Biochemist: The target is a winged helix-turn-helix domain-containing protein from Clostridium, possibly just one domain of it, and the binder is an antibody Fv.

Target sequence: MGQCERVLQYIKDFGSINPAQAFLDLGCYRLGARIYDLRHKHGYSIKKTTISAKNRYGEAVSYAEYRLEDNNAE

Starting design: VH: QVQLLQGGAGLLKPSETLSLTCAVYGGSVSDYEWSWIRQPPGKGLEWIGEIDEDEIARYNPSLESRISISVDTSKNQVFLRVRFVTAADTAVYFCSGMGTRPTGPPLGLIWGQGTMVTVSS VL: DIVMTQSPLSLPVTPGEPASISCRSSQSLEESPGMIYLVWYLQKPGQAPHLLIYLASIRESGVPGRFSGSGSGTDFTLKISRVEVEDVGVYYCMQDVEVLLTFGQGTKLEIK

Predicted complex (target, then binder):
Amino acid sequence: MGQCERVLQYIKDFGSINPAQAFLDLGCYRLGARIYDLRHKHGYSIKKTTISAKNRYGEAVSYAEYRLEDNNAE
Amino acid sequence: QVQLLQGGAGLLKPSETLSLTCAVYGGSVSDYEWSWIRQPPGKGLEWIGEIDEDEIARYNPSLESRISISVDTSKNQVFLRVRFVTAADTAVYFCSGMGTRPTGPPLGLIWGQGTMVTVSS
Amino acid sequence: DIVMTQSPLSLPVTPGEPASISCRSSQSLEESPGMIYLVWYLQKPGQAPHLLIYLASIRESGVPGRFSGSGSGTDFTLKISRVEVEDVGVYYCMQDVEVLLTFGQGTKLEIK
């Protein structure tokens, strides 16, 4: 199963994916490149959102999060 | 351990097509994302393009109209073609692989030995 | 395109002394905490480049502990705590956050 297929299935199974999840859960190092292919080679509508949060030390962090946004693709 | 052996013609005339091969030993071509990178003599590295395990290729926009990268799984090989070469295409050309499996970090960026390509003036 | 700028471009050193190489990107290479898409390569004379560090700070297997990478955002550093003669060559930073991979100009480390 290729990286694009793994990423797409992950989004369908869990609602979203971020770069750390892709790397740790799927072995997909360059999530942005896979999202590019899903958008431009496979035609999926995928929204990128920057999530702001605090880490366990109270420090502000932000990360990219990707979701499917075309019609009930879940 | 995966090893890469490069082949292909090293001396070309202007307007010819550069054709290079990268043979994969000790692993499957389908387990890696493959890149081609070139280095003009005495200069830095330039990424040419890549092809993933689903055979989807992506190219440097500056070269895109002249480039094709492909894979032959039956021969376990990766190919680079650069059409309509000029002296500016003179460089050492490297193939390089990055693993795509879900286990472990994205290590195993492995490089071929490089192929010197000279385009006569 | 993300422009990668290295300094210095030439770095003469005495064996046993430390060395430091800077890399700056035109935009942030951090997509998530701990996912900082900065890579360091060494190209020894007559050889293909080989991976030293990925994700800004993770040393590749087999790379000596005297090499360390640091930085975040747009500013990155490769350090060699004690330069050995075998460390000569050209060091490249690269970003792999975007589809289009781009390299720094290279830093030639040589023994003076």

Where is the site?

Structural biologist: It spans several helices, neighboring loops and some strand residues. Binder residues carry H: or L: for the heavy or light chain, target residues have no prefix, and numbering is sequential along each chain. All structures and outcomes here are computed predictions, not measurements.

Biochemist: H:D54 in CDR-H2 only grazes G2, Q3 and C4. How would H:D54R change the interaction?

Structural biologist: It likely wouldn't change it, by prediction, so the starting design stays. The arginine forms a salt bridge with E5, but the hydrogen bonds from H:E53 to Q3 and H:T100 to R6 go, as does H:I56's contact with H42. Gain and losses may cancel.

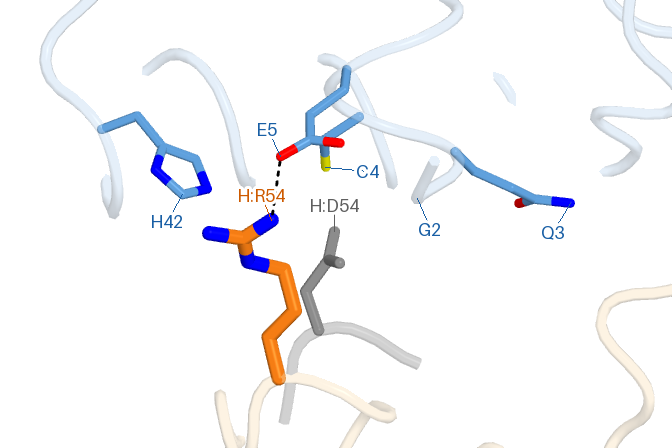
H:D54R near G2, Q3, C4, E5 and H42, with the old side chain gray, the new one orange and target residues blue. Each close-up shows one of several predicted models, with close polar atoms joined by dashes; the text counts only contacts that most of the models share.

Biochemist: L:Y37 in CDR-L1 lies against Y29 and hydrogen-bonds to its backbone. Does L:Y37T strengthen binding?

Structural biologist: No, predicted binding gets weaker, and the variant cannot be placed reliably on the target. Threonine keeps a hydroxyl but probably lacks the reach and ring surface to engage Y29.

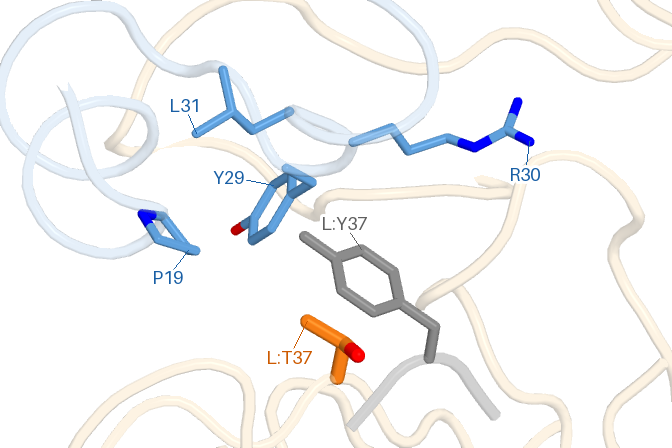
L:Y37T with P19, Y29, R30 and L31.

Biochemist: H:I56 in CDR-H2 rests against K41 and H42. Is H:I56T beneficial, detrimental or neutral?

Structural biologist: Neutral, as modelled, so isoleucine stays. Threonine touches and hydrogen-bonds to K41, while the H42 contact and H:T100's bond to R6 disappear. It looks like an even trade of packing for a polar contact.

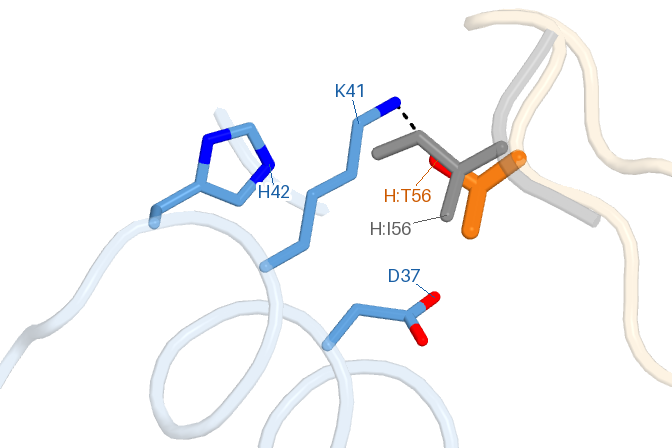
H:I56T beside D37, K41 and H42.

Biochemist: H:E53 in CDR-H2 touches G2 and Q3, hydrogen-bonds to Q3's side chain and backbone, and forms a salt bridge with R6. How does H:E53S stack up against the best design so far?

Structural biologist: Behind it in predicted binding, with no dependable pose. Serine is short and uncharged, so it presumably cannot hold Q3 and R6 as a carboxylate does.

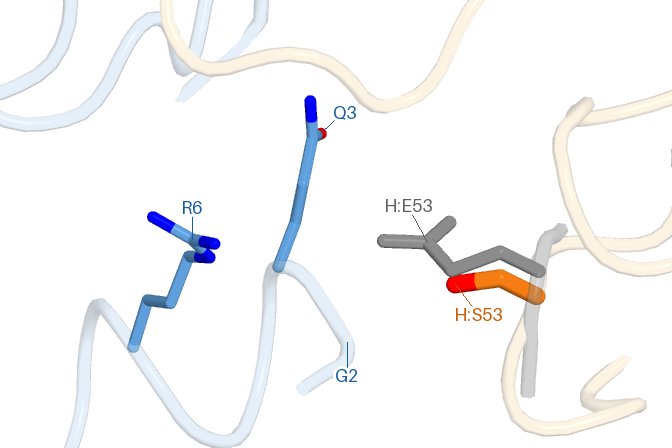
H:E53S with G2, Q3 and R6.

Biochemist: H:R58 in CDR-H2 forms a salt bridge with D37 and sits near the like charge of R34. Does H:R58N make the binder stick better?

Structural biologist: Yes, predicted binding improves greatly, and this becomes the best design so far. Asparagine hydrogen-bonds to D37 and lies against Y36. H:E33 gains a salt bridge with R30, though H:I56 leaves H42, and like charges draw together: H:E50 with D37, H:R101 with R6. A compact, neutral amide probably keeps hold of D37 without repelling R34.

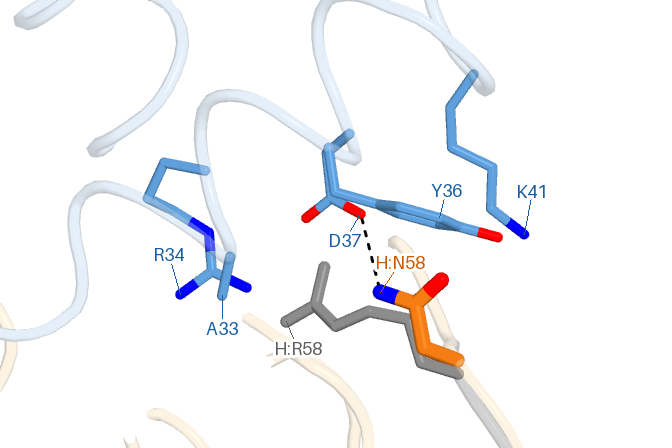
H:R58N among A33, R34, Y36, D37 and K41.

Biochemist: H:T100 in CDR-H3 touches Q3 and makes a backbone hydrogen bond to R6. What would H:T100V do to the interaction?

Structural biologist: The prediction shows little change, so it isn't adopted. The similarly shaped valine preserves those contacts, suggesting the hydroxyl is dispensable, although H:E53 loses its salt bridge with R6.

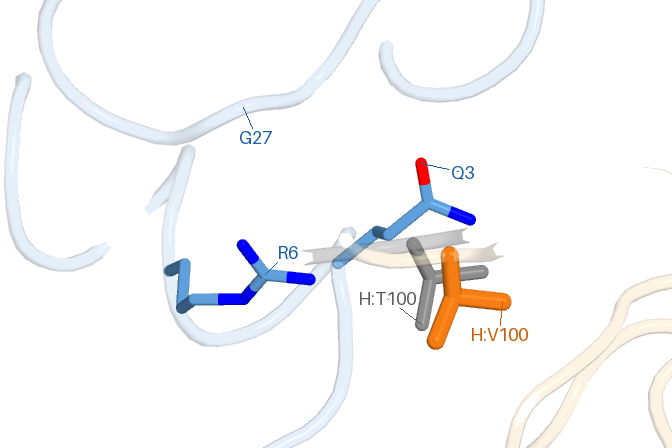
H:T100V near Q3, R6 and G27.

Biochemist: H:N58 now touches Y36 and hydrogen-bonds to D37. Does H:N58H strengthen binding?

Structural biologist: No, it is expected to weaken it. Histidine keeps those contacts, and H:E50 moves away from D37, but the backbone hydrogen bond from neighboring H:A57 to K41 is lost. The bulkier ring may keep this stretch from seating closely.

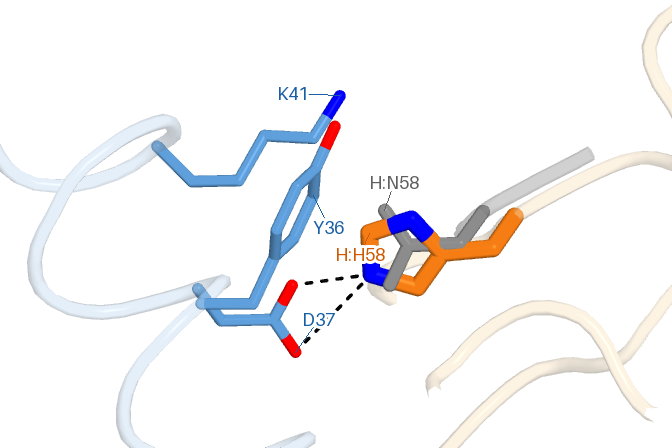
H:N58H beside Y36, D37 and K41.

Biochemist: Back to L:Y37, with its ring against Y29 and its hydrogen bond to that backbone. Which label fits L:Y37E?

Structural biologist: Strongly detrimental in the prediction, and no trustworthy pose emerges. Glutamate is longer than threonine but also lacks the ring, and it may put a charge where water cannot easily reach.

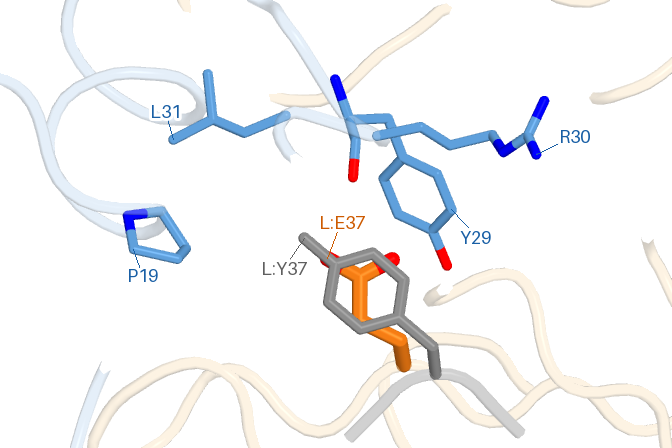
L:Y37E with P19, Y29, R30 and L31.

Biochemist: Take H:N58H, H:M98I and L:V39R together. H:N58 contacts Y36 and D37, H:M98 in CDR-H3 lies against Y29, and L:V39 in CDR-L1 just brushes Y29. How does this variant compare?

Structural biologist: Its predicted binding falls far behind the best design so far. Histidine bonds to D37 but leaves Y36, and H:A57 again loses K41. Isoleucine still meets Y29, while arginine only skims it. H:N58H is unfavorable alone; the further drop might reflect crowding near Y29, but cannot be pinned on either other replacement.

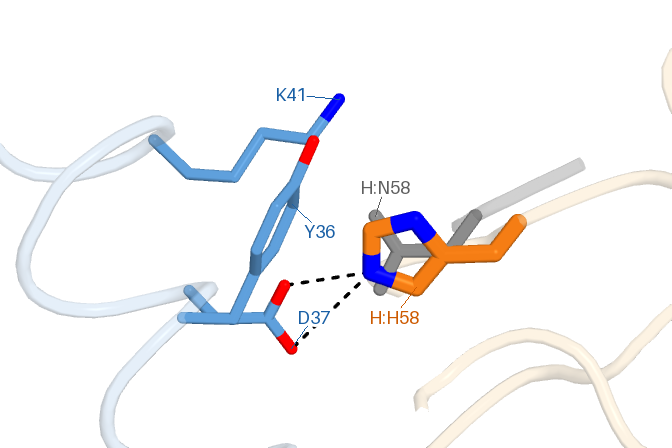
H:N58H, one of this variant's replacements, with Y36, D37 and K41.

Biochemist: In CDR-H3, H:R101 is near the like-charged R6 and H:L107 touches Y29; in CDR-L1, L:P33 touches V61. Do H:R101Q, H:L107R and L:P33K together improve binding?

Structural biologist: No, they make modelled binding worse. Glutamine hardly reaches R6, L26 and G27. Arginine trades Y29 for F23 and a hydrogen bond to G27's backbone, and lysine leaves V61, merely grazing N55 and S62. H:I56 regains H42, while H:P102 loses G27. Lost nonpolar packing may outweigh the relieved repulsion, but no replacement is isolated.

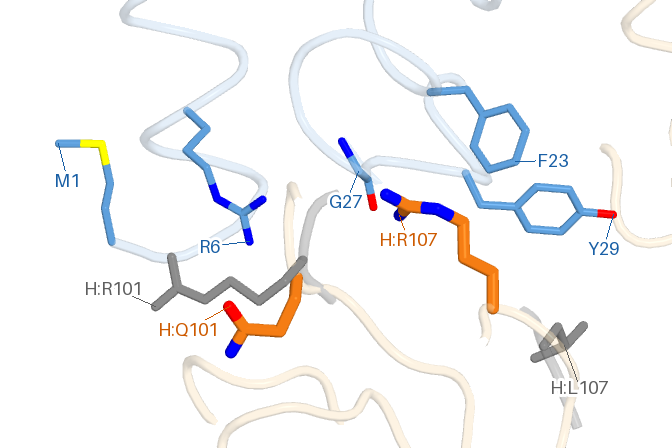
H:R101Q and H:L107R near M1, R6, F23, G27 and Y29.

Biochemist: L:S32 in CDR-L1 currently sits against Y63. How would L:S32A affect the interaction?

Structural biologist: It is predicted to strengthen it, and joins H:R58N in the best design so far. Alanine touches P19 as well as Y63. A methyl group probably suits the space between these rings better than a hydroxyl with no target partner.

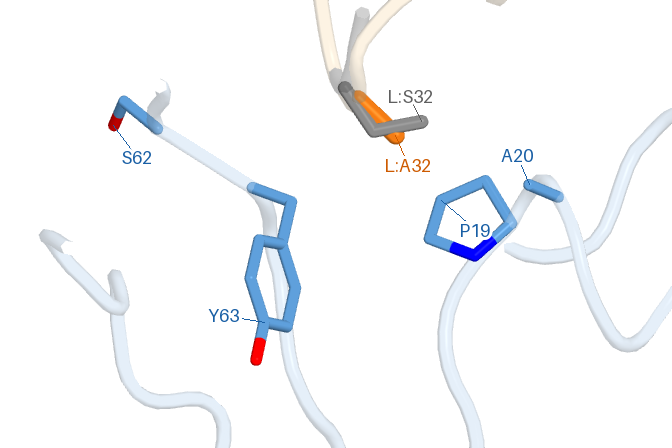
L:S32A with P19, A20, S62 and Y63.

Biochemist: H:E53 now touches G2 and hydrogen-bonds to Q3, H:M98 meets Y29, and H:T100 contacts Q3 and R6. Does combining H:E53D, H:M98L and H:T100V strengthen binding?

Structural biologist: Yes, computed binding is stronger, and all three carry forward. Aspartate keeps G2 and the bond to Q3's backbone, gives up the side-chain bond and forms a salt bridge with R6. Leucine touches both Y29 and R30, valine retains threonine's contacts, and H:D52 gains a salt bridge with R34. Better charge pairing and packing could both contribute. H:T100V alone is neutral in an earlier design, but the credit here belongs to the set.

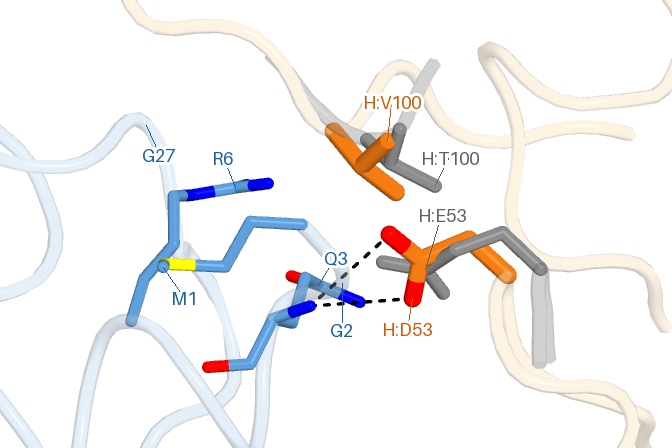
H:E53D and H:T100V near M1, G2, Q3, R6 and G27.

Biochemist: So H:D53 engages G2, Q3 and R6. Is H:D53S beneficial, detrimental or neutral?

Structural biologist: Detrimental, by prediction. Serine scarcely reaches G2 and Q3, and both the hydrogen bond and salt bridge vanish. H:D54 picks up G2, while H:L107 loses F23. Serine trails both glutamate and aspartate here, which points to the carboxylate.

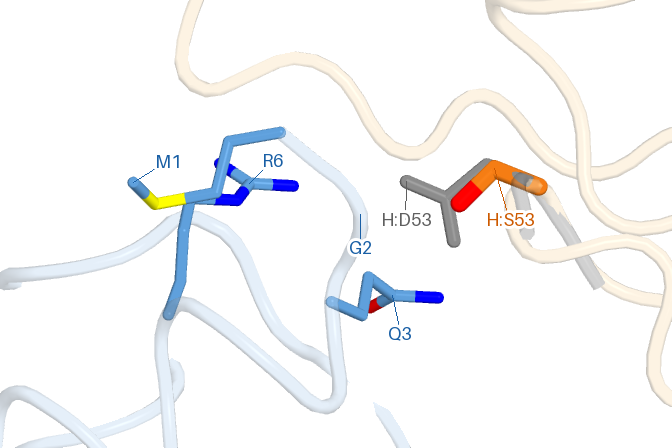
H:D53S with M1, G2, Q3 and R6.

Biochemist: H:P102 in CDR-H3 rests on L26 and G27. Where does H:P102L stand against the best design so far?

Structural biologist: Roughly level in predicted binding, so proline stays. That packing gives way to a backbone-to-backbone hydrogen bond with G27, and H:R101 bonds to M1's backbone. The loop seems to find an equivalent arrangement.

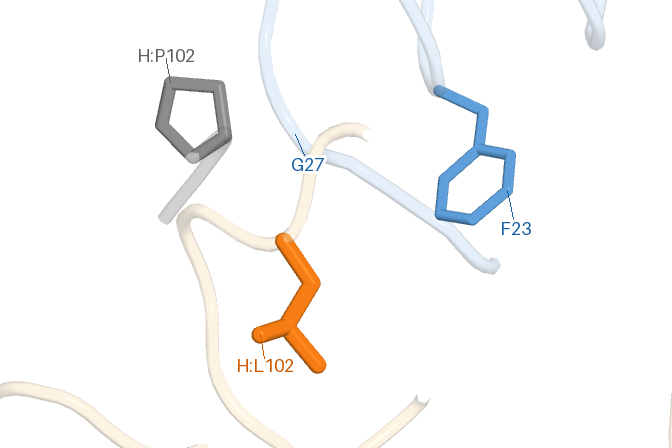
H:P102L near F23 and G27, with the old binder laid onto the new pose.

Biochemist: L:E30 in CDR-L1 has no consistent target contact. Does L:E30Q help the binder stick?

Structural biologist: No, expected binding stays roughly where it was, and glutamate remains. Glutamine finds no steady partner either, so the charge probably matters little to the interface.

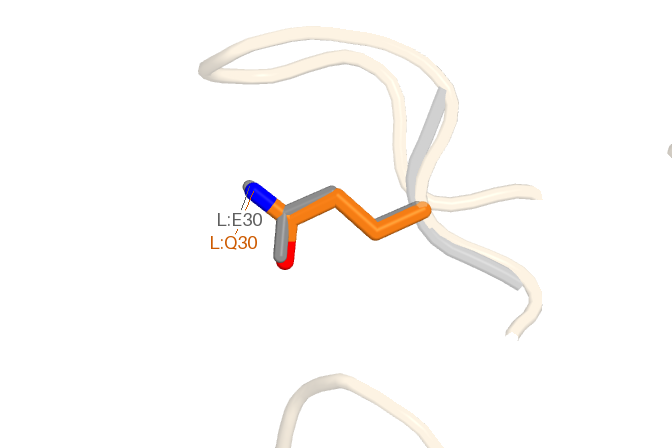
L:E30Q, with no target residue close enough to draw.

Biochemist: L:M35 in CDR-L1 covers P19, A20 and F23. How would L:M35P change the interaction?

Structural biologist: It would weaken it sharply, the prediction says. Proline reaches only P19. L:E31 loses its backbone hydrogen bond with A64, and H:L107 loses F23. H:D54 gains a bond to G2 and H:R101 leaves R6, apparently without compensating. Proline likely underfills this hydrophobic patch and may distort the loop.

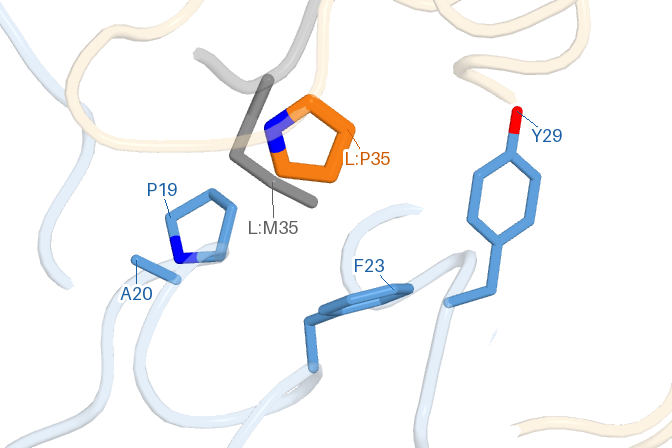
L:M35P with P19, A20, F23 and Y29.

Biochemist: L:P33 now lies against V61 and Y63. Does L:P33L strengthen binding?

Structural biologist: No, modelled binding gets weaker. Leucine touches the same residues, L:E31 loses P19, and H:D52 gains contacts with Q3 and R34. These changes don't clearly explain the result; proline's rigidity may help shape CDR-L1.

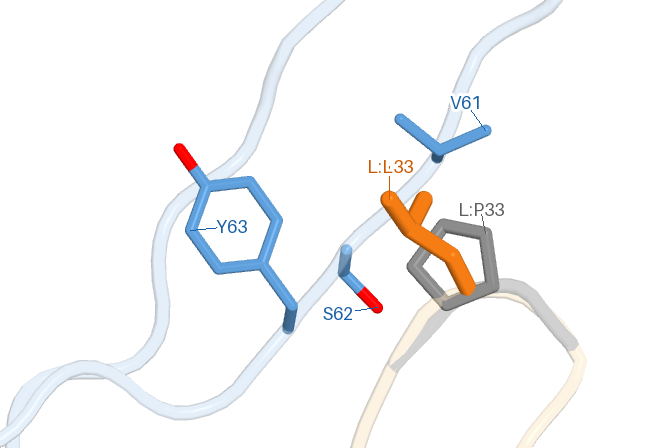
L:P33L beside V61, S62 and Y63.

Biochemist: L:L101 in CDR-L3 makes only glancing contact with R30. Which label would you give L:L101F?

Structural biologist: The predicted effect is detrimental, so leucine stays. Phenylalanine does press against R30, so the contacts don't account for the drop. The ring might crowd a residue that the binder already surrounds.

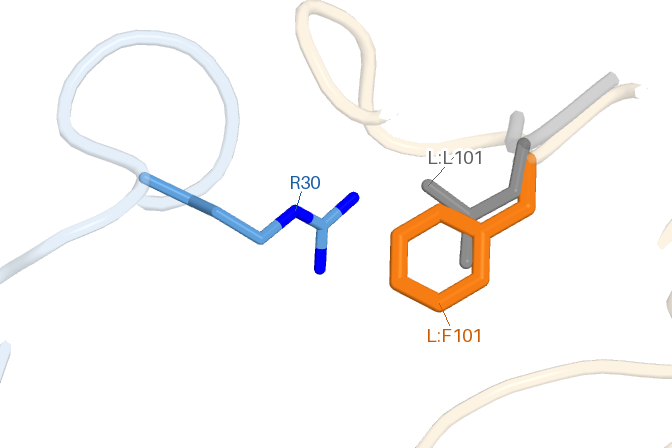
L:L101F next to R30.

Biochemist: Which design comes out best overall?

Structural biologist: The one carrying H:E53D, H:R58N, H:M98L, H:T100V and L:S32A. Its predicted binding is far better than the starting design's, and its interface is modelled with confidence.

Final design: VH: QVQLLQGGAGLLKPSETLSLTCAVYGGSVSDYEWSWIRQPPGKGLEWIGEIDDDEIANYNPSLESRISISVDTSKNQVFLRVRFVTAADTAVYFCSGLGVRPTGPPLGLIWGQGTMVTVSS VL: DIVMTQSPLSLPVTPGEPASISCRSSQSLEEAPGMIYLVWYLQKPGQAPHLLIYLASIRESGVPGRFSGSGSGTDFTLKISRVEVEDVGVYYCMQDVEVLLTFGQGTKLEIK

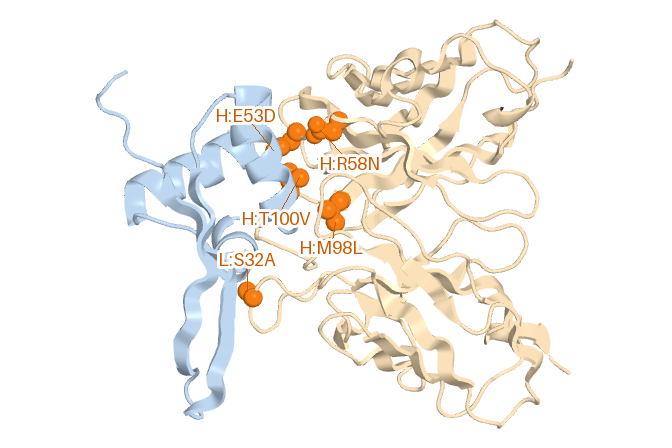
The whole final complex, with the target pale blue, the binder pale orange and side chains that differ from the start as orange spheres.

Biochemist: What does this target want from a binder?

Structural biologist: The predictions favor acids facing its arginines: H:D53 at R6 and Q3, with H:E33, H:E50 and H:D52 around R30 and R34, though those last positions are untested. Beside D37 and K41, they favor the compact, neutral H:N58 over arginine or histidine.

They also favor an aromatic, hydrogen-bonding L:Y37 at Y29, which H:L98 and H:L107 flank. The surface from P19 and F23 to V61 and Y63 is best served by nonpolar CDR-L1 residues: small L:A32, rigid L:P33 and long L:M35. H:D54, H:I56, H:T100, H:P102 and L:E30 each tolerate the replacement tried.

They argue against removing the acid at H:53 or the tyrosine at L:37, putting proline at L:35, or adding bulk at L:33 or L:101. An extra contact alone is no guarantee of better predicted binding.